# Mutating an antibody Fv against a DUF7716 domain-containing protein from Filifactor alocis

Target: MQKNVKCTVEDIINEIKAIYLNGGEEALYQEDDWHIYEMGDEERLLTTVCCVTAPPDFDEETGEEIIPEFALEHGMRASILPEIFQDVIINVLEQKRDAANEEILRALNYYMKNDTFLSI

Starting Fv, numbered sequentially along each chain: VH: QVQLVQSGAEVKKPGASVKLSCKASGFTNGPYYTSWVRQAPGQGLEWMGEIRLPLGRTNYAQKFQGRVTITADTSTSTAYMELSSLRSEDTAVYYCARRDLGSSSSFPEDYSRLLHSWGQGTLVTVSS VL: DIQMTQSPSSLSASVGDKVTITCHASQGIRHYLAWYQQKPGKAPKPLIYAAFFLASGVPSRFSGGGSGADYTLTISSLQPEDFATYYCQQQTRSTATFGQGTKVEIK

Modelled complex:
């Protein structure tokens, strides 16, 4: 995934879908060196502006997460964990191979509220 | 709290296989890992592999690739580890352990890869 | 494979001593480091996660630190129940590795 550039939640969904559909879970699980940050404090939309970064570091004195500079400069907050993002997309596609990105987004937001997968 | 209860001790001969079980109770509904870690007498901990559930993705330490198989039955909340072609060096206590991916909450544990809960261990003795 | 090397392999200390255990990774692992305590005949118990944070129920005399490839576990004032073996563990990618362990013994 391209790091430290603005994109949308839909762009990230499409990237994960492409990796999964071309190389399966094996290919997708090799993508383990990234985190997602997003703008806003409301429930994310396909158009929500976000970025992909390297995983965050922690402040050695306070133990608090250090938001990567690109995300901080653009007023972004931590988004969905990569493993959760991946697993939700895989779960949706295993239920409905041709699921629309709106259905995937609904499942992502459902997981973030309910700590479980949405049945489609 | 998640509780992990493992199957009982096993005695095996070289060349055999062993299949151990790990039953979870008090589980969460989200994605989680069940990991297997062994410890030979007087030695340190050795990570063997894990399964990410409910989807079933496995990761194995290179040392055990080809000899270890980790599976699960989600309907019974039970994970299994099978080790084939046993040797005397495989004599050890085998632990299962669990790490949860967590939820939308801001727990730092979601970033830690911590084995939160451990089973009691299962002794496997491999002798001629 | 990321190799984890703990130092020292063992140490002798008295109640009240400050103890520091180090863990060196063969490459950078960021904050994907945990510490465990194990007593004889028992499963390991979580102590520290994400290099810095205390696991549930762990006394505040335990602390973690470090960055990149070099990490520490510190016990500020050793108590009788702290005599045990301590392990670091990394899982930066899909596989995990433990350090070889550090045995803390009574002097």
């Amino acid at each position: 995934m391209q790091k430290n550039v603005k994109c949308t939640v839909e762009d990230i969904i499409n990237e994960i879908k492409a990796i999964y559909l071309n190389g399966g879970e094996e290919a997708l699980y090799q993508e383990d060196d990234w985190h997602i940050y997003e703008m806003g404090d409301e429930e994310r939309l396909l158009t929500t502006v976000c970025c992909v970064t390297a995983p965050p570091d922690f402040d050695e004195e306070t133990g608090e997460e250090i938001i990567p500079e690109f995300a901080l400069e653009h007023g972004m907050r931590a988004s969905i964990l990569p493993e959760i993002f991946q697993d939700v997309i895989i779960n949706v596609l295993e239920q409905k191979r041709d699921a629309a990105n709106e259905e995937i987004l609904r499942a992502l937001n459902y997981y973030m509220k309910n700590d479980t997968f949405l049945s489609i | 709290q998640v509780q992990l209860v493992q199957s009982g001790a096993e005695v095996k001969k070289p060349g055999a296989s062993v299949k151990l079980s790990c039953k979870a109770s008090g589980f969460t509904n989200g994605p989680y890992y069940t990991s297997w870690v062994r410890q030979a007498p007087g030695q340190g901990l050795e990570w063997m592999g894990e399964i990410r559930l409910p989807l079933g993705r496995t990761n194995y330490a290179q040392k055990f690739q080809g000899r270890v198989t980790i599976t699960a039955d989600t309907s019974t909340s039970t994970a299994y580890m099978e080790l084939s072609s046993l040797r005397s060096e495989d004599t050890a206590v085998y632990y299962c352990a669990r790490r949860d991916l967590g939820s939308s909450s801001s727990f730092p544990e979601d970033y830690s890869r911590l084995l939160h809960s451990w089973g009691q261990g299962t002794l496997v003795t491999v002798s001629s | 494979d990321i190799q984890m090397t703990q130092s020292p392999s063992s140490l002798s200390a008295s109640v009240g001593d400050k103890v520091t255990i180090t863990c060196h990774a063969s490459q950078g692992i960021r904050h994907y480091l945990a510490w465990y305590q194990q007593k004889p005949g028992k499963a390991p118990k979580p102590l520290i996660y994400a290099a810095f944070f205390l696991a549930s129920g762990v006394p505040s005399r335990f602390s973690g630190g470090g960055s990149g490839a070099d990490y520490t576990l510190t016990i500020s004032s050793l108590q009788p129940e702290d005599f045990a073996t301590y392990y670091c563990q990394q899982q930066t990618r899909s596989t995990a590795t433990f350090g070889q362990g550090t045995k803390v013994e009574i002097k």

All structures and effects described here are predictions, and none rests on a binding measurement.

## Trial 1: VH S104->F

In the starting design, our initial template, VH S104 in CDR-H3 rests against target M112 and hydrogen-bonds to its backbone. With phenylalanine here, predicted affinity is essentially unchanged. The ring still touches M112, but the hydrogen bond goes, as does the contact of VH P31 with target Y111. The larger nonpolar surface may just offset these losses. The template keeps serine.

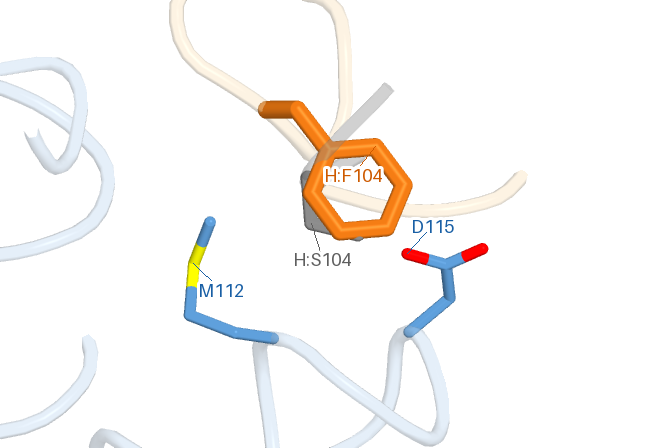
VH S104->F beside target M112 and D115, with the old side chain in gray, the new one in orange and target residues in blue. In every panel, a dashed line is a polar contact in that particular model; some don't hold up in repeat predictions, and the text doesn't count them.

## Trial 2: VL H31->K

VL H31 in CDR-L1 hydrogen-bonds to the backbone of target P56 and lies against target F58. Lysine is predicted to strengthen binding. It gives up the hydrogen bond but keeps the F58 contact and forms salt bridges with target D57 and E60. VH F107 and VL A50 also settle against this loop, while VH S103 and Y111 lose some packing. A flexible, positive side chain probably suits such an acidic stretch better than a mostly neutral histidine. VL K31 joins the template.

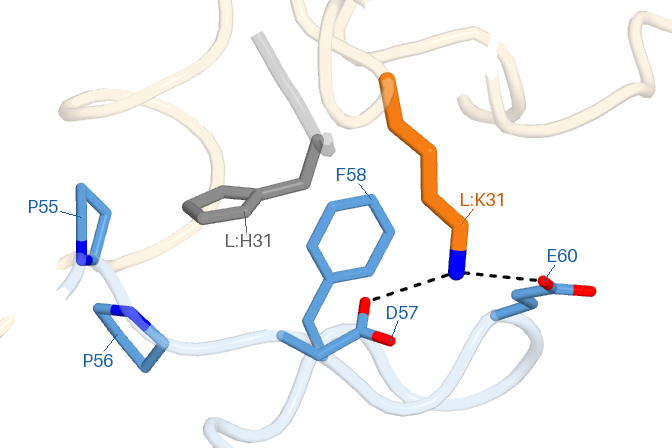
VL H31->K with target P55, P56, D57, F58 and E60.

## Trial 3: VH D110->T

VH D110 in CDR-H3 sits against target L81. Threonine leaves the modelled interface about as good as before. It touches the same leucine, although VH F107 loses contact with target P56. The negative charge appears dispensable, yet removing it brings no benefit, so aspartate stays.

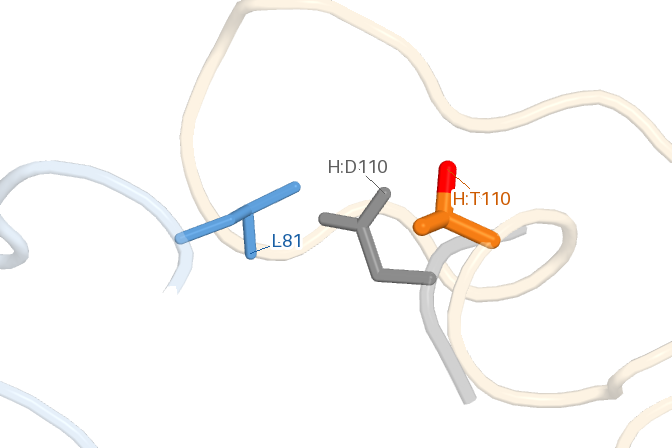
VH D110->T next to target L81.

## Trial 4: VH P54->A

VH P54 in CDR-H2 leans on target F117. The mutation to alanine is expected to reduce affinity. Alanine still reaches F117, but nearby contacts disappear: VH R52 with target E83, VH L55 with target I90, and VH N59 with target Y29. Proline restricts the backbone, so it probably holds the loop in a shape that positions these neighbors. It remains in the template.

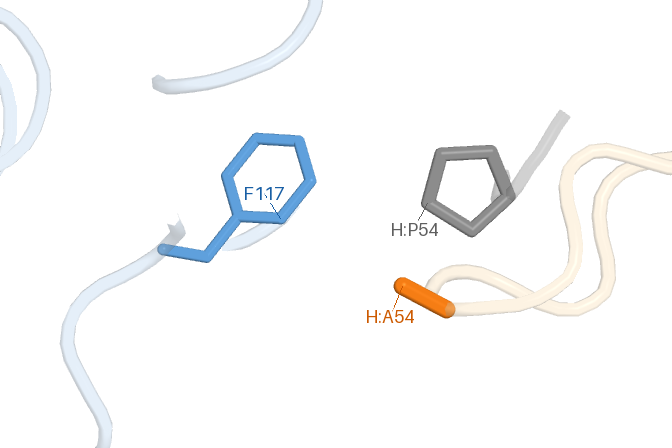
VH P54->A next to target F117.

## Trial 5: VH R57->K

VH R57 in CDR-H2 touches target E25, hydrogen-bonds to Q86 and forms a salt bridge with D87. With lysine, predicted affinity decreases. The new residue only lies against target Y29, and VH N59, VH F107 and VL A50 each lose a contact. Positive charge alone is evidently not enough here, perhaps because lysine lacks the broad, flat end of arginine. The mutation is dropped.

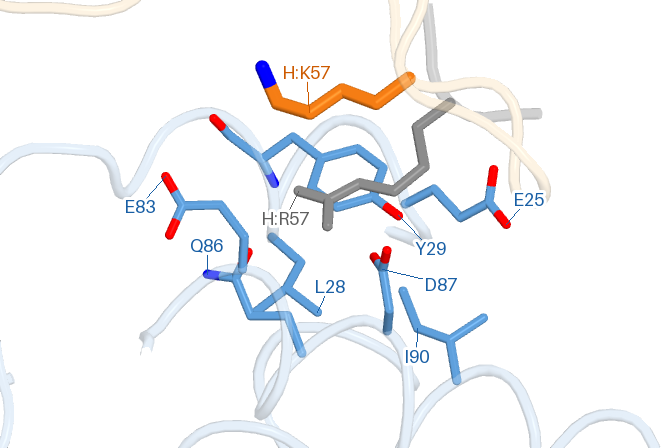
VH R57->K among target E25, Y29, Q86 and D87.

## Trial 6: VL R30->S

VL R30 in CDR-L1 rests on target P55. Shortening it to serine is predicted to weaken binding. Serine makes no lasting contact with the target, VH F107 comes away from target P56 and F58, and VH D110 leaves target L81. The long arginine may help seat this acidic target loop against both chains, and it is retained.

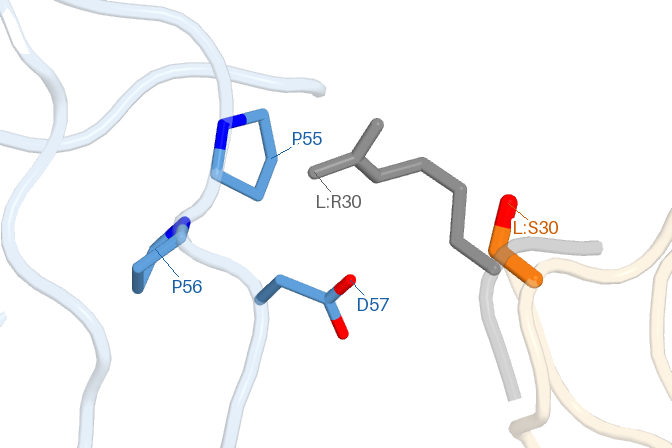
VL R30->S with target P55, P56 and D57.

## Trial 7: VH S104->M

In the current template, VH S104 only grazes target L81 and M112. Methionine makes little difference to predicted affinity. It packs against target S79 and M112, VH P31 reaches target I84, and VH S103 hydrogen-bonds to target D115, but VL R30 loses target P55. As with phenylalanine, the site seems to accept nonpolar bulk without rewarding it. Serine stays.

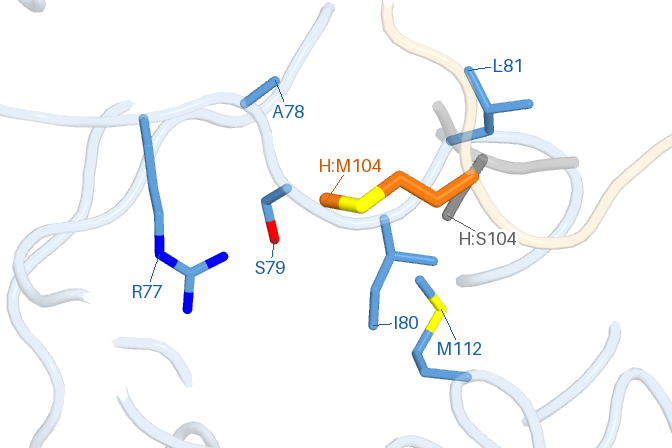
VH S104->M with target S79, L81 and M112.

## Trial 8: VH R52->W

VH R52 in CDR-H2 lies against target E83 and forms a salt bridge with D87, on the same helix. Tryptophan is expected to reduce affinity sharply. The resulting complex is too uncertain for its contacts to be read. A bulky, neutral ring plausibly both crowds the site and deprives these acidic residues of a positive partner. The template keeps arginine.

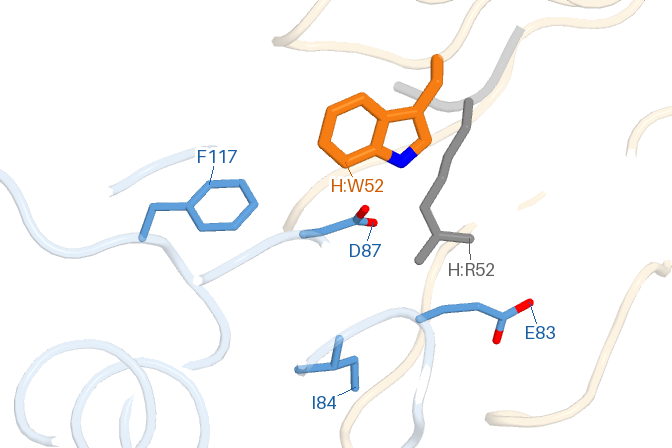
VH R52->W with target E83, I84, D87 and F117.

## Trial 9: VH T58->R

VH T58 in CDR-H2 just brushes target Y29. Arginine is predicted to leave binding much as it was. It finds no stable partner, while VH N59 loses target Y29 and VH F107 loses target P56 and F58. Even on an acidic target, added positive charge seems of little use unless it reaches a carboxylate. The mutation is not kept.

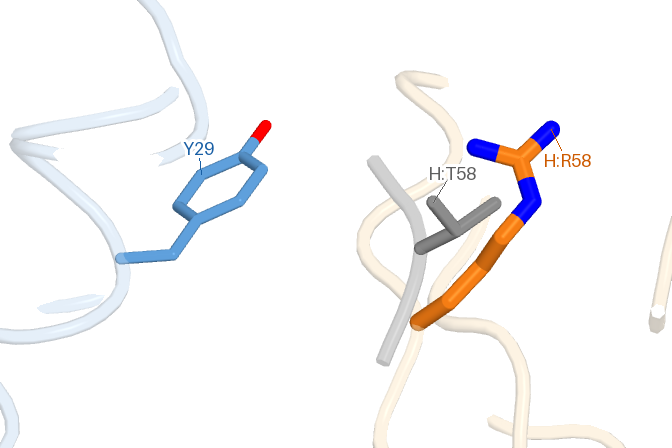
VH T58->R near target Y29.

## Trial 10: VH P108->M

VH P108 in CDR-H3 touches target G63. With methionine in its place, the modelled interface improves. The longer side chain keeps G63 and also reaches target F58, and VH Y111 shifts from target P56 onto F58. Fuller nonpolar packing around that ring is the likely gain, apparently outweighing the closer approach of VH D110 to the like-charged target E83. VH M108 is carried forward.

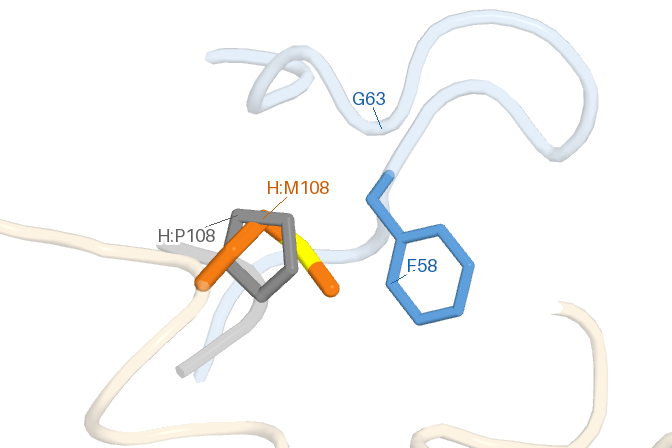
VH P108->M with target F58 and G63.

## Trial 11: VH R57->Y

In the updated template, VH R57 lies on target Y29 and still pairs with Q86 and D87. Predicted affinity holds roughly steady with tyrosine. The ring gives up those polar bonds and spreads over target E25, E26 and Y29. Since neutral tyrosine is tolerated and positive lysine is not, a broad, flat group may matter more here than charge. With no clear gain, arginine stays.

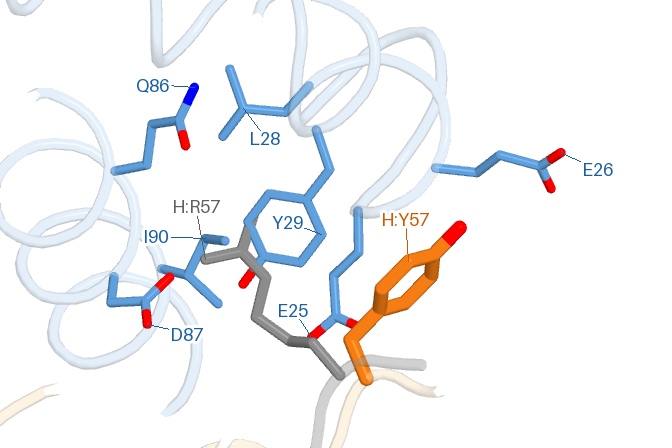
VH R57->Y among target E25, E26, Y29, Q86 and D87.

## Trial 12: VH F107->M

VH F107 in CDR-H3 nestles against target P56, F58 and E65. The modelled interface deteriorates when it becomes methionine. The new side chain keeps P56 and finds target H35, but lets go of F58 and E65. A rigid aromatic ring probably fills this spot better than a slender, flexible chain, so the template keeps phenylalanine.

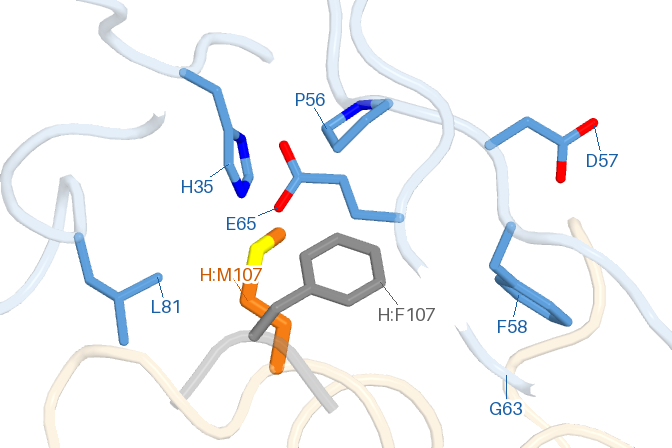
VH F107->M with target H35, P56, F58 and E65.

## Trial 13: VH D110->E

VH D110 touches target L81 and now lies near the negative charge of target E83. Glutamate has no clear effect on predicted affinity. It preserves both the leucine contact and the charge proximity, while VH S104 gains a backbone hydrogen bond to target D115. Together with the threonine trial, this suggests a position fairly indifferent to charge and small changes in length. The template is unchanged.

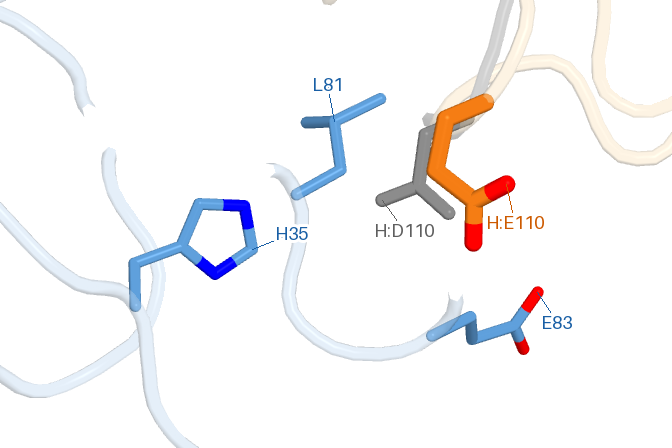
VH D110->E with target H35, L81 and E83.

## Trial 14: VL F53->G

VL F53 in CDR-L2 covers target F58, E60 and G63. Removing its side chain with glycine is predicted to weaken binding. The position no longer holds on to the target, and new contacts of VH Y111 with target P56 and VL K31 with target D57 do not compensate. The loss of the ring's packing is the simplest explanation. Phenylalanine stays.

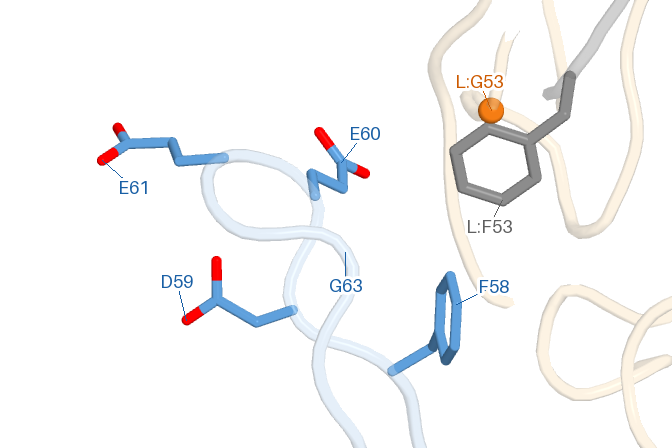
VL F53->G with target F58, E60 and G63.

## Trial 15: VH P31->I

VH P31 in CDR-H1 makes only glancing contact with target D87 and Y111. Isoleucine is expected to enhance affinity greatly. It packs among target I84, D87, Y111 and F117, and its backbone hydrogen-bonds to Y111. Neighboring VH G30 also regains a backbone-to-backbone hydrogen bond with target D115. The branched side chain likely fills a largely nonpolar hollow, and replacing proline frees a backbone NH that can donate a hydrogen bond. VH I31 enters the template.

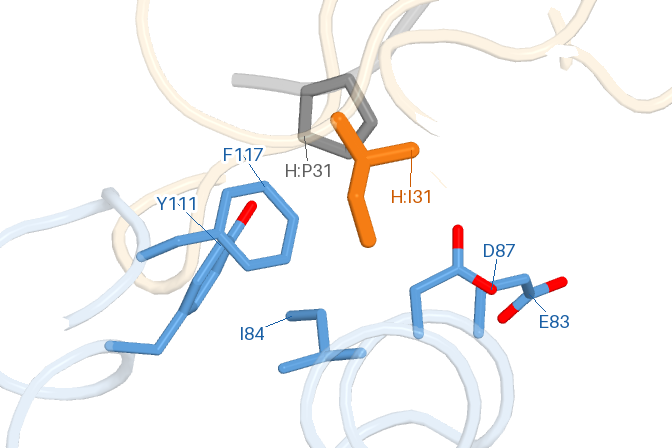
VH P31->I among target I84, D87, Y111 and F117.

## Trial 16: VL F53->Y

VL F53 still lies across target F58, E60 and G63. When tyrosine adds a hydroxyl to the ring, predicted affinity decreases. Tyrosine touches G63 and hydrogen-bonds to its backbone, but leaves F58 and E60. VL K31 loses its salt bridge with target E60, VL A50 loses target F58, and VH M108 loses target G63, despite new contacts elsewhere. The hydroxyl may pull the ring out of place. As with glycine, losing the packing on F58 and E60 seems costly, and the mutation is dropped.

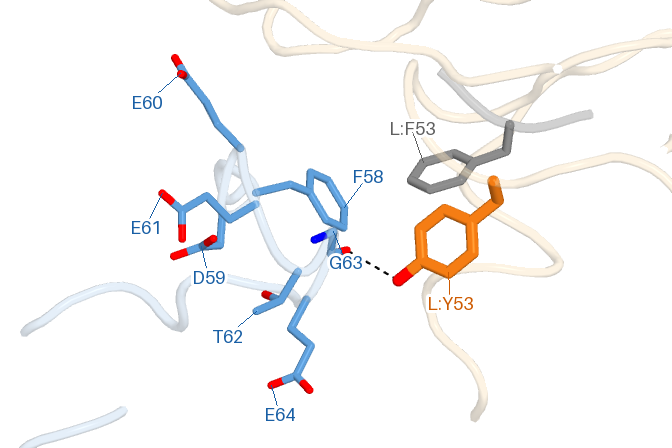
VL F53->Y with target F58, E60 and G63.

## The resulting design

The best design combines VL H31->K, VH P108->M and VH P31->I. Its modelled interface is confident, and its predicted affinity is far higher than that of the starting Fv.

Final Fv: VH: QVQLVQSGAEVKKPGASVKLSCKASGFTNGIYYTSWVRQAPGQGLEWMGEIRLPLGRTNYAQKFQGRVTITADTSTSTAYMELSSLRSEDTAVYYCARRDLGSSSSFMEDYSRLLHSWGQGTLVTVSS VL: DIQMTQSPSSLSASVGDKVTITCHASQGIRKYLAWYQQKPGKAPKPLIYAAFFLASGVPSRFSGGGSGADYTLTISSLQPEDFATYYCQQQTRSTATFGQGTKVEIK

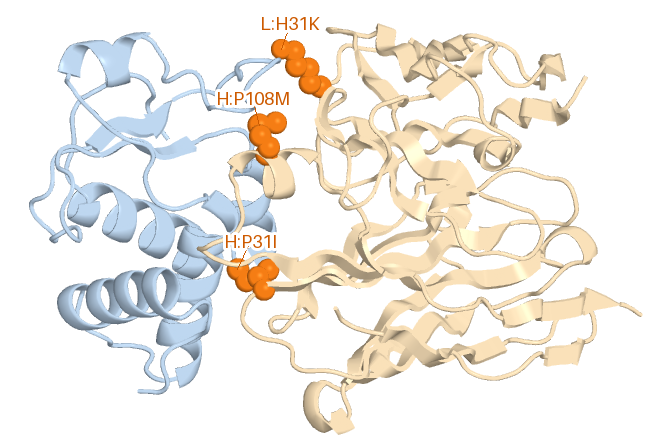
The whole final complex, with the target in pale blue, the Fv in pale orange and the side chains that differ from the start as orange spheres.

## What this target wants from a binder

Around target I84, Y111 and F117, the predictions favor a branched nonpolar residue with a free backbone NH, as isoleucine supplies at VH 31. Beside it, they favor keeping VH P54, probably for loop shape, and VH R52 opposite target E83 and D87. VH 57 appears to need a broad side chain, either arginine or tyrosine.

On the target loop from P55 to E65, the predictions favor surrounding F58 with nonpolar groups: phenylalanine at VH 107 and VL 53, and methionine at VH 108. They also favor lysine at VL 31, within reach of target D57 and E60, and keeping arginine at VL 30.

The substitutions tried at VH 58, 104 and 110 offer no predicted gain. The predictions argue against tryptophan at VH 52, against shrinking VH P54, VL R30 or VL F53, and against assuming that a similar side chain will do: VH R57->K, VH F107->M and VL F53->Y are each expected to reduce affinity.